The target is a DNA-binding protein from Sphingobacteriaceae, possibly a single domain of it.

Target sequence: MRKLFLFLLFLSAGYIAKSQTMVLAKDAAQYVGKTVTICDSVYSTKALDKLTLINLGGAFPKELITVVINKEDLGKFTSEPSSMYIGNNICVTGLVSEFKGKPQIVITDPKQIVVK

Starting antibody Fv, with heavy (HC) and light (LC) chains each numbered sequentially: VH: QVQLTESGPGLVAPSQSLSITCTVSGFSDTNNVVHWVRQPPGKGLEWLVVIWSNGITNYNSALKSRLSISKDNSKSQVFLKMNSLQTDDTAMYYCARESNHMYWGQGTTLTVSS VL: DIELTQSPATLSVTPGDSVSLSCRASQSILKNLHWYQQKSHESPRLLIKYGSQSISGIPSRFSGSGSGTDFTLSINSVETEDFGMYFCQQDFVAPATFGGGTKLEIK

This is the structural model for those sequences.
Amino acid sequence: MRKLFLFLLFLSAGYIAKSQTMVLAKDAAQYVGKTVTICDSVYSTKALDKLTLINLGGAFPKELITVVINKEDLGKFTSEPSSMYIGNNICVTGLVSEFKGKPQIVITDPKQIVVK
Amino acid sequence: QVQLTESGPGLVAPSQSLSITCTVSGFSDTNNVVHWVRQPPGKGLEWLVVIWSNGITNYNSALKSRLSISKDNSKSQVFLKMNSLQTDDTAMYYCARESNHMYWGQGTTLTVSS
Amino acid sequence: DIELTQSPATLSVTPGDSVSLSCRASQSILKNLHWYQQKSHESPRLLIKYGSQSISGIPSRFSGSGSGTDFTLSINSVETEDFGMYFCQQDFVAPATFGGGTKLEIK
């Protein structure tokens, strides 16, 4: 009775509102293949020739998830993302994928990052 | 102490070119992201260009055909060039270094006059 | 390019008054809005970053709010040293742009 009522309200809310799933960075690996929002602090960044890495929830190699920006998308950013986001608390929205056994989110648009 | 110092020619004739140098010092971080911003007398601020720590550049689209930016990391210097100067390019020119904060130089005045 | 519209253009106040300065973006810039102060013959000084984040060394009477398109800089109990120009700046997408400014002057 109470459980059925809560279940129906939950399904109703999910059907009516297209919301992003909020996920803790530590749980990101469970969401491979899903679009989620993860918020955490940026502990380290690395600007490489082909891409930029933004590490959340811990500095390399202890990061919980990595945000990846490929070189072809860097020009959409006003300034260097590694400089813009280091030391900030951010929320990233995007598809969780896996690279060499670690979760990551590849973004293509500045809209996918919000500084808190 | 963190310092940014702009140096430039002060006065130039129309149709000539501008070259301004920004010298950056006092940062423990070697990642210099440097912006150029100008301000005409009595007017607002106009962003011109940024050069990233890895050399990527992003230009004000209205001015891109006349602007170029480069740097010499060994001297911690950033160079702004602007071609085909006109009188409405008269302004204070600032460099600013980005990190977790934004640090501005004192600016250098450019007057474009015959 | 993203246009930032600041209002009012001039705000005349007595020291001790509390004031709000508005910055409106032509499209959503999320929280990528920064506030600068510029006193006469000085370089701009960053007051607030990312809509509401405080900056070390800036008096606590300065605070920021807003996201999306509508942003506010608040000055609680204006001091004589606060008179000058205030600019908003967006860095959401290239090119970066500034608002036209609000002049805060003594009444």

All structures and binding effects here are computed predictions, not measurements.

The first candidate makes the swap LC K31R in CDR-L1, where the lysine rests against target Val114. Predicted binding is improved, and this becomes the baseline. Arginine keeps that contact and adds a hydrogen bond to the backbone of target Val115, probably because its longer side chain offers more donors to the target's strand.

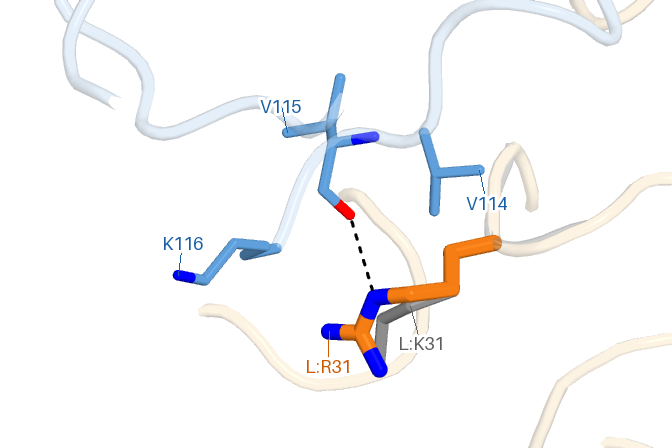
LC K31R beside target Val114, Val115 and Lys116, with the old side chain gray, the new one orange and target residues blue. Throughout, dashed lines are the polar contacts of just the one model drawn; some don't hold up in repeat predictions, and the text doesn't count them.

Next comes LC F92Y in CDR-L3, whose phenylalanine packs against target Pro110 and Lys111. Computed binding goes down sharply. Tyrosine only grazes them, and HC Glu98 loses a hydrogen bond to target Ser83. The added hydroxyl seems too bulky or too polar for this spot.

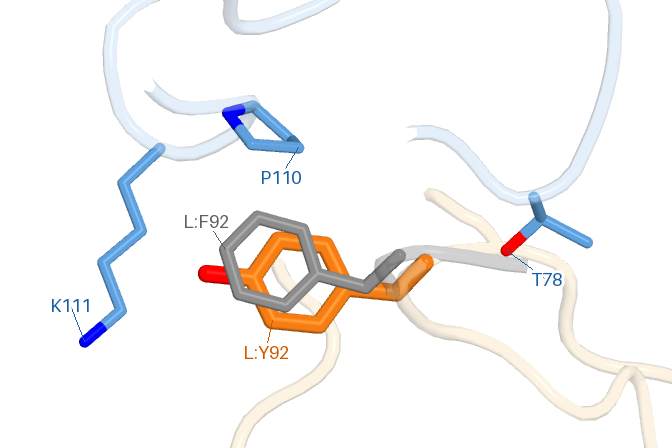
LC F92Y with target Thr78, Pro110 and Lys111.

HC S99D, LC L30F and LC V93S arrive together. HC Ser99 brushes target Ser83, LC Leu30 leans on target Lys111, and LC Val93 skims target Lys76, Thr78 and Pro110. The candidate ranks far lower. LC Phe30 extends to target Val114 while LC Arg31 loses it, which may mean they compete for space. The aspartate finds no stable partner and the serine hardly any, so the cause remains open.

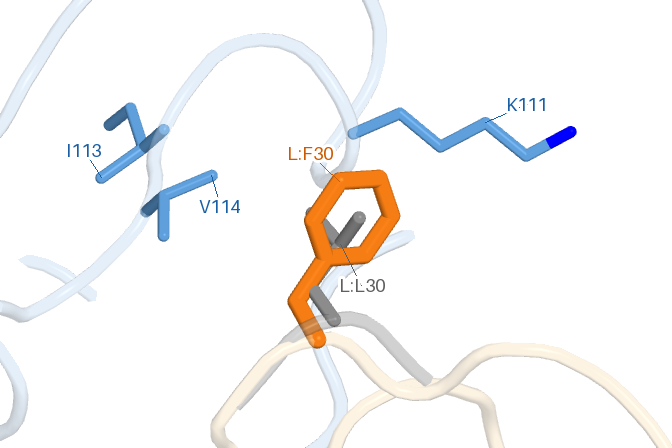
LC L30F with target Lys111, Ile113 and Val114.

HC N31R replaces a CDR-H1 asparagine with no lasting contact, and LC A96P an alanine just within reach of target Thr78. This pair ranks better and is carried forward. HC Arg31 hydrogen-bonds to target Thr45 and lies against Ser83 and Ile86, though bonds from HC Asn58, HC Glu98 and LC Tyr50 disappear. The proline adds no contact but could stiffen CDR-L3; either swap may be responsible.

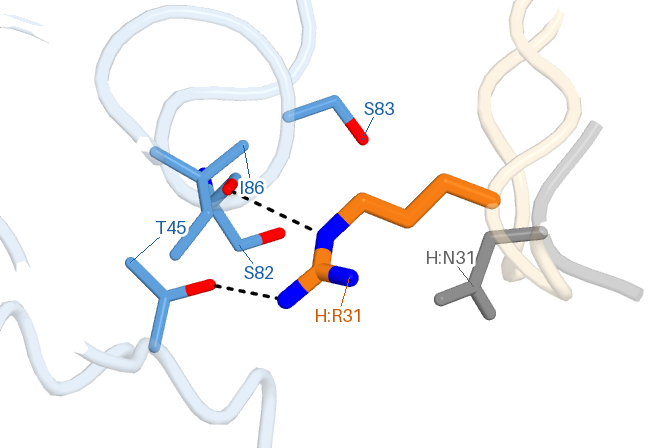
HC N31R with target Thr45, Ser82, Ser83 and Ile86.

HC R31K and LC P96S then replace that same arginine, on target Thr45, Ser83 and Ile86, and the proline near Thr78. Predicted binding is essentially unchanged, and the baseline stays. The lysine holds nothing steadily, but HC Asn58 bonds to the backbone of target Phe77 and Thr78, and HC Glu98 regains Ser83. These gains may offset the loss.

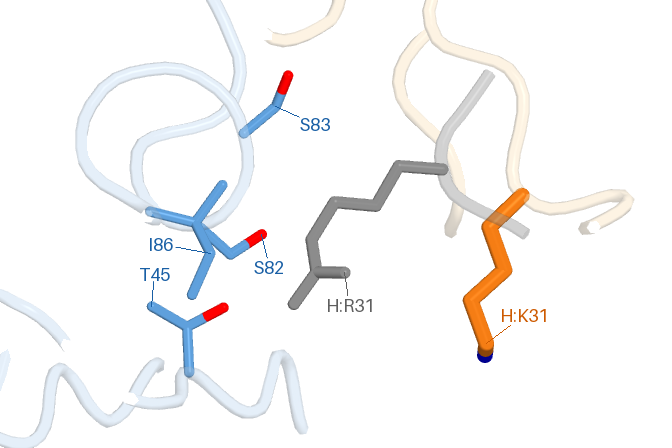
HC R31K with target Thr45, Ser82, Ser83 and Ile86.

Another candidate combines HC R31S, at that same site, with LC R31K, where arginine touches target Val114 and Lys116 and bonds to the Val115 backbone. It ranks worse. The serine bonds to target Ser83, while the lysine retains only Val114. Since the opposite LC swap helped on its own, losing that backbone bond is a likely contributor.

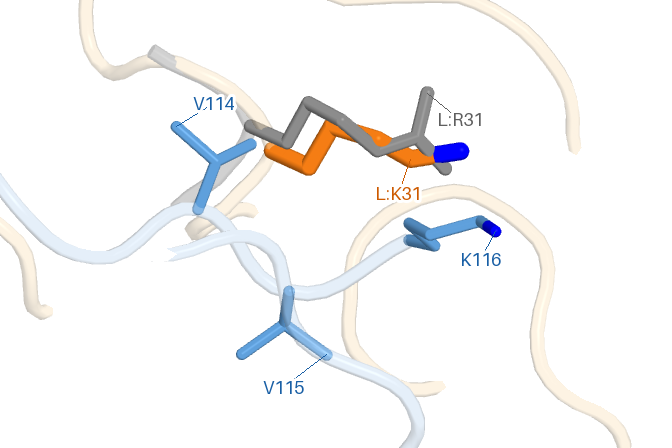
LC R31K with target Val114, Val115 and Lys116.

HC I56R changes a CDR-H2 isoleucine that grazes target Leu74, and LC F92W the ring on target Pro110 and Lys111. Predicted binding is greatly reduced. Both new residues pack against those partners, and LC Lys49 gains a bond to target Asn88, but LC Leu30 and Arg31 lose their packing. The larger tryptophan may push CDR-L1 aside, although the arginine could also matter.

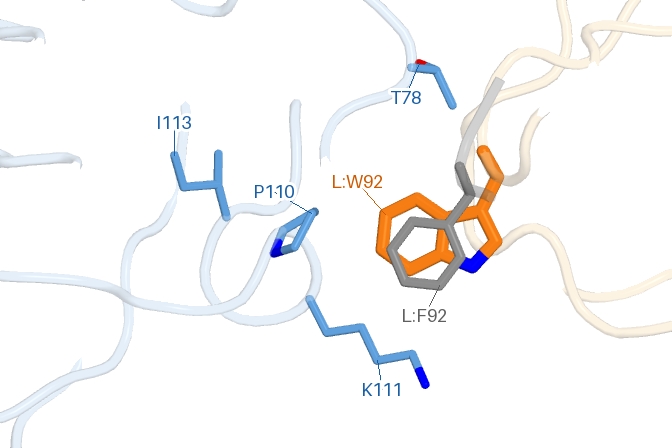
LC F92W with target Thr78, Pro110, Lys111 and Ile113.

HC N54S alters an asparagine at the fringe of target Glu80, alongside LC Y50M, which replaces a CDR-L2 tyrosine lying on target Val115. The pair ranks far worse. No reliable bound arrangement is predicted, so contacts cannot explain the result; losing the flat ring is one possibility.

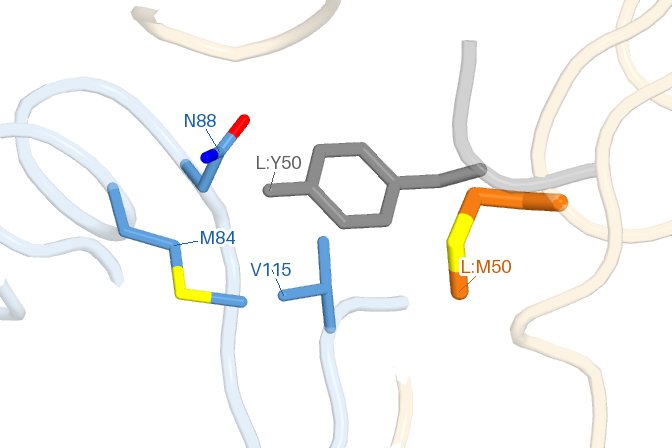
LC Y50M with target Met84, Asn88 and Val115.

HC R31D reverses the charge beside target Thr45, Ser83 and Ile86, while LC V93T and LC P96N change residues that skim Thr78. Computed binding falls steeply. Again the placement is too uncertain to read. An acid near target Glu80 might be unfavorable, but that is speculation.

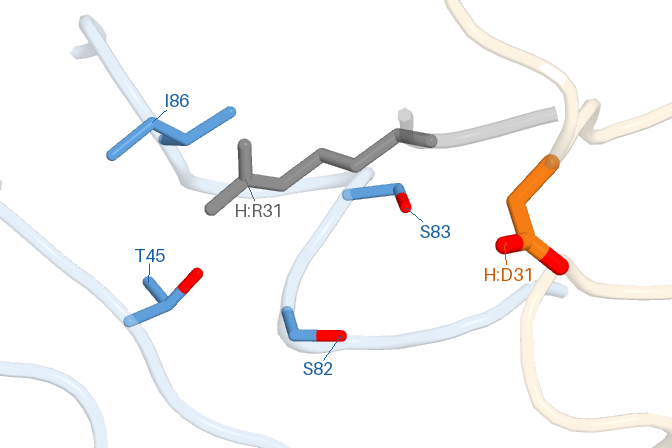
HC R31D, laid onto the baseline's pose, with target Thr45, Ser82, Ser83 and Ile86.

The next swaps are HC W52F, HC N54T and LC F92L. The CDR-H2 tryptophan covers target Leu74, Ser79, Glu80 and Pro81, the asparagine brushes Glu80, and the LC phenylalanine sits on Pro110 and Lys111. This candidate ranks higher and becomes the baseline. HC Phe52 and LC Leu92 preserve their predecessors' contacts, while HC Thr54 packs against target Ala47 and bonds through its backbone to Glu80. HC His35 now bonds to target Ser79, HC Asn58 to the Phe77 backbone, and HC Ile56 meets Lys71, although HC Arg31 lets go. Smaller side chains may let the loops settle closer, but no swap can be credited alone.

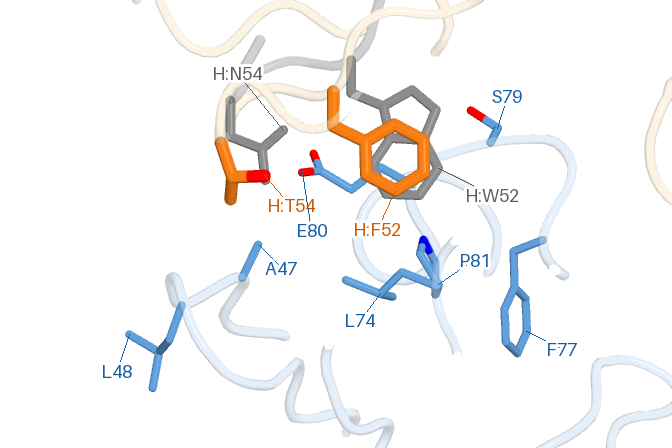
HC W52F and N54T with target Ala47, Leu74, Phe77, Ser79, Glu80 and Pro81.

LC Q53D replaces a glutamine bonded to the target Lys116 backbone, and LC L92Q the leucine on target Pro110 and Lys111. Predicted binding is reduced. The aspartate loses touch, though LC Arg31 takes over bonding to that backbone. LC Gln92 makes only faint contact and nearby packing loosens, consistent with this patch preferring a nonpolar partner.

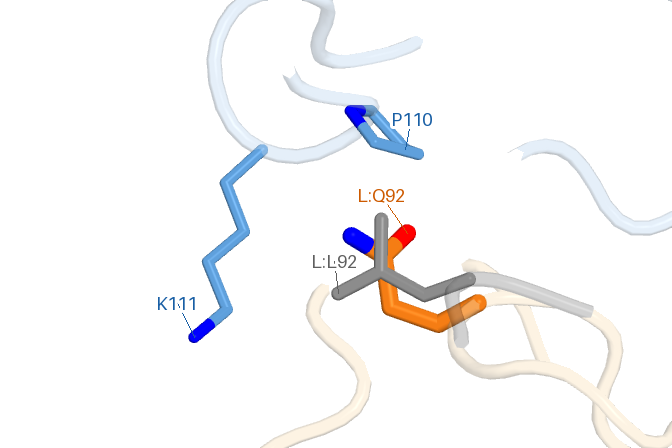
LC L92Q with target Pro110 and Lys111.

HC F52Q removes the ring over target Leu74 and Ser79 to Pro81. With it come LC Y50F, on target Val115, and LC L92I, on Pro110 and Lys111. The result ranks lower. Both LC replacements keep their contacts, whereas the glutamine retains only Ser79 and Glu80, and HC Ile56 picks up Leu74. The missing ring may matter, as may subtler LC changes.

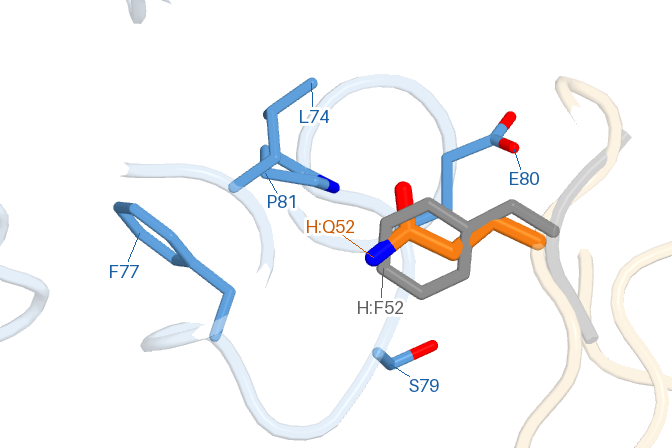
HC F52Q with target Leu74, Phe77, Ser79, Glu80 and Pro81.

HC F52H, made alone, changes the same phenylalanine over target Leu74, Ser79, Glu80 and Pro81. It ranks about level with the baseline, which is retained. Histidine also holds only Ser79 and Glu80, so the Leu74 and Pro81 contacts look dispensable, and their loss is unlikely to explain the previous result.

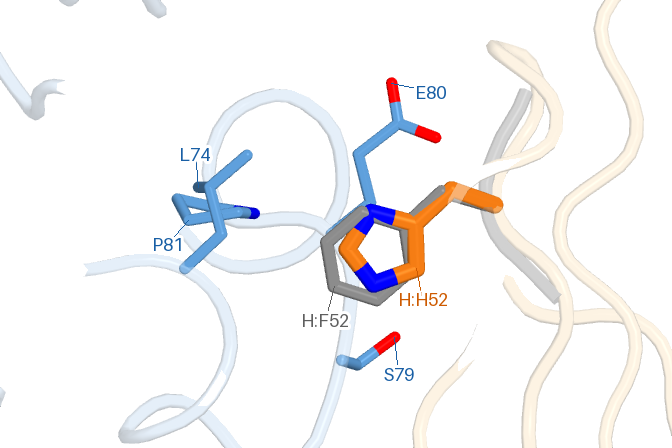
HC F52H with target Leu74, Ser79, Glu80 and Pro81.

HC E98D shortens a CDR-H3 glutamate bonded to target Ser79, joined by LC L30M, on target Lys111, and LC L92P, on Pro110 and Lys111. Computed binding goes down. The aspartate keeps its bond and the methionine adds target Val114. The proline trades Lys111 for Met84 and a backbone bond with Thr78. Other contacts form too, but HC Asn58 loses its bond and LC Arg31 loses Val114, suggesting a rearranged interface rather than a better fit.

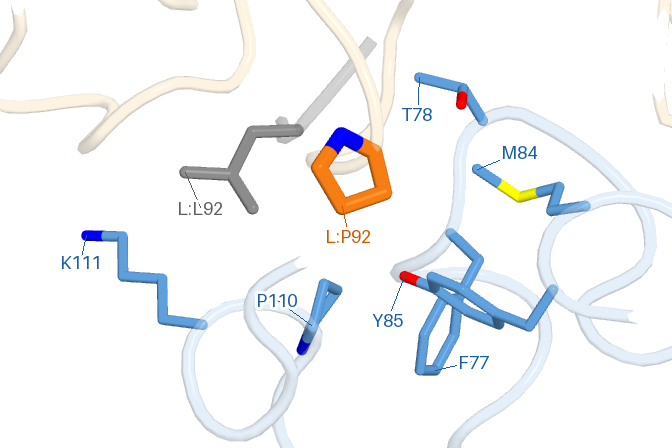
LC L92P with target Phe77, Thr78, Met84, Tyr85, Pro110 and Lys111.

HC F52R replaces the ring over target Leu74 and Ser79 to Pro81, LC Q27W a glutamine with no stable contact, and LC L92V the leucine on target Pro110 and Lys111. The candidate ranks much worse. Arginine bonds to the backbone of target Phe77 and Ser79, but HC His35, Ser53 and Thr54 each give up an interaction. The tryptophan finds no partner, and valine scarcely reaches the target. Disturbed HC contacts and thinner LC packing probably both count.

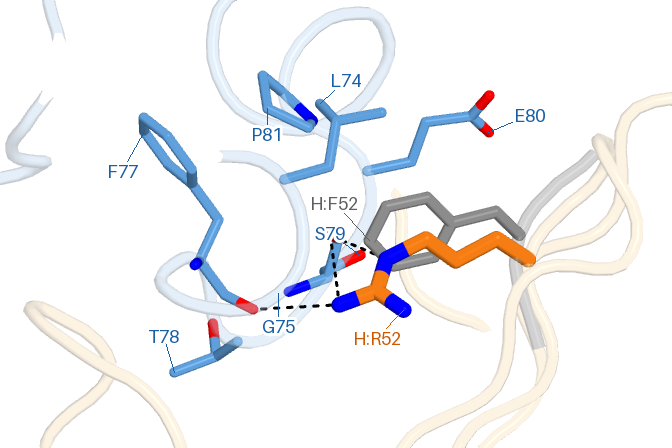
HC F52R with target Leu74, Phe77, Thr78, Ser79, Glu80 and Pro81.

LC I55L changes a residue with no steady contact, and LC V93Y one that skims target Thr78 and Lys111. Predicted binding stays about the same, so neither is kept. The leucine remains unengaged and the tyrosine packs against Lys111, apparently adding little at this edge.

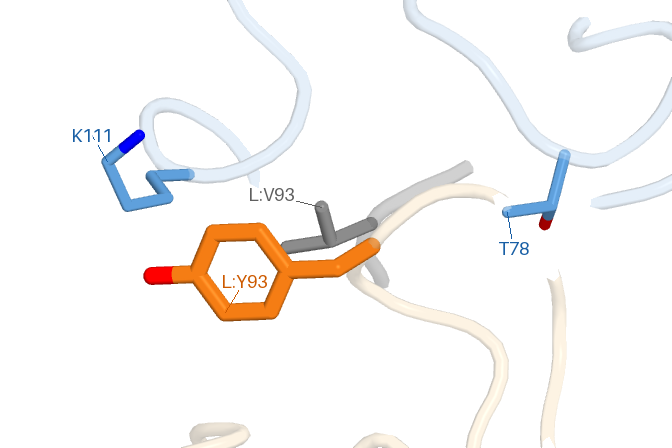
LC V93Y with target Thr78 and Lys111.

The best design carries HC N31R, W52F and N54T with LC K31R, F92L and A96P. It ranks far better than the start, with a confidently predicted interface.

Final sequence: VH: QVQLTESGPGLVAPSQSLSITCTVSGFSDTRNVVHWVRQPPGKGLEWLVVIFSTGITNYNSALKSRLSISKDNSKSQVFLKMNSLQTDDTAMYYCARESNHMYWGQGTTLTVSS VL: DIELTQSPATLSVTPGDSVSLSCRASQSILRNLHWYQQKSHESPRLLIKYGSQSISGIPSRFSGSGSGTDFTLSINSVETEDFGMYFCQQDLVAPPTFGGGTKLEIK

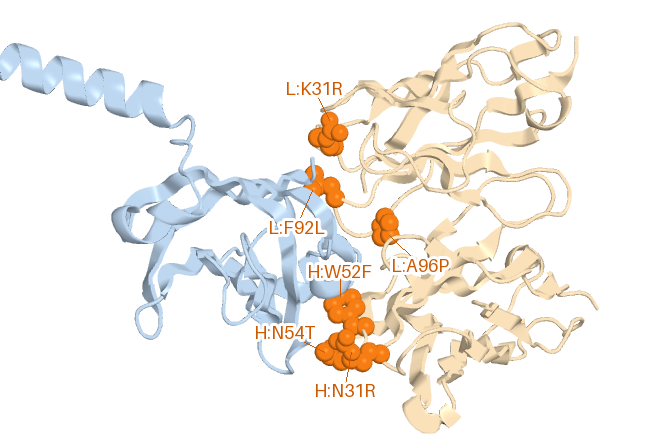
The final complex, with target pale blue, binder pale orange and side chains that differ from the start as orange spheres.

The predictions favor a binder that grips two parts of this target. On the Phe77 to Glu80 loop, they favor hydrogen-bonding residues at HC 35, 53, 58 and 98, backbone bonds from HC Thr54 and LC Asp91, and a compact ring, phenylalanine or histidine, at HC 52. Near the target's C-terminus, they favor leucine at LC 92 against Pro110 and Lys111, supported by LC Leu30. Along Val114 to Lys116, they favor arginine at LC 31, with LC Tyr50 for packing and LC Gln53 for a backbone bond.

The clearest thing to avoid is tyrosine at LC 92. Other bulky, polar, beta-branched or proline replacements there also accompany lower predicted binding, as do nonaromatic residues at HC 52 and LC 50, though always alongside other swaps. Extra contacts count for little when they come at the expense of neighboring ones.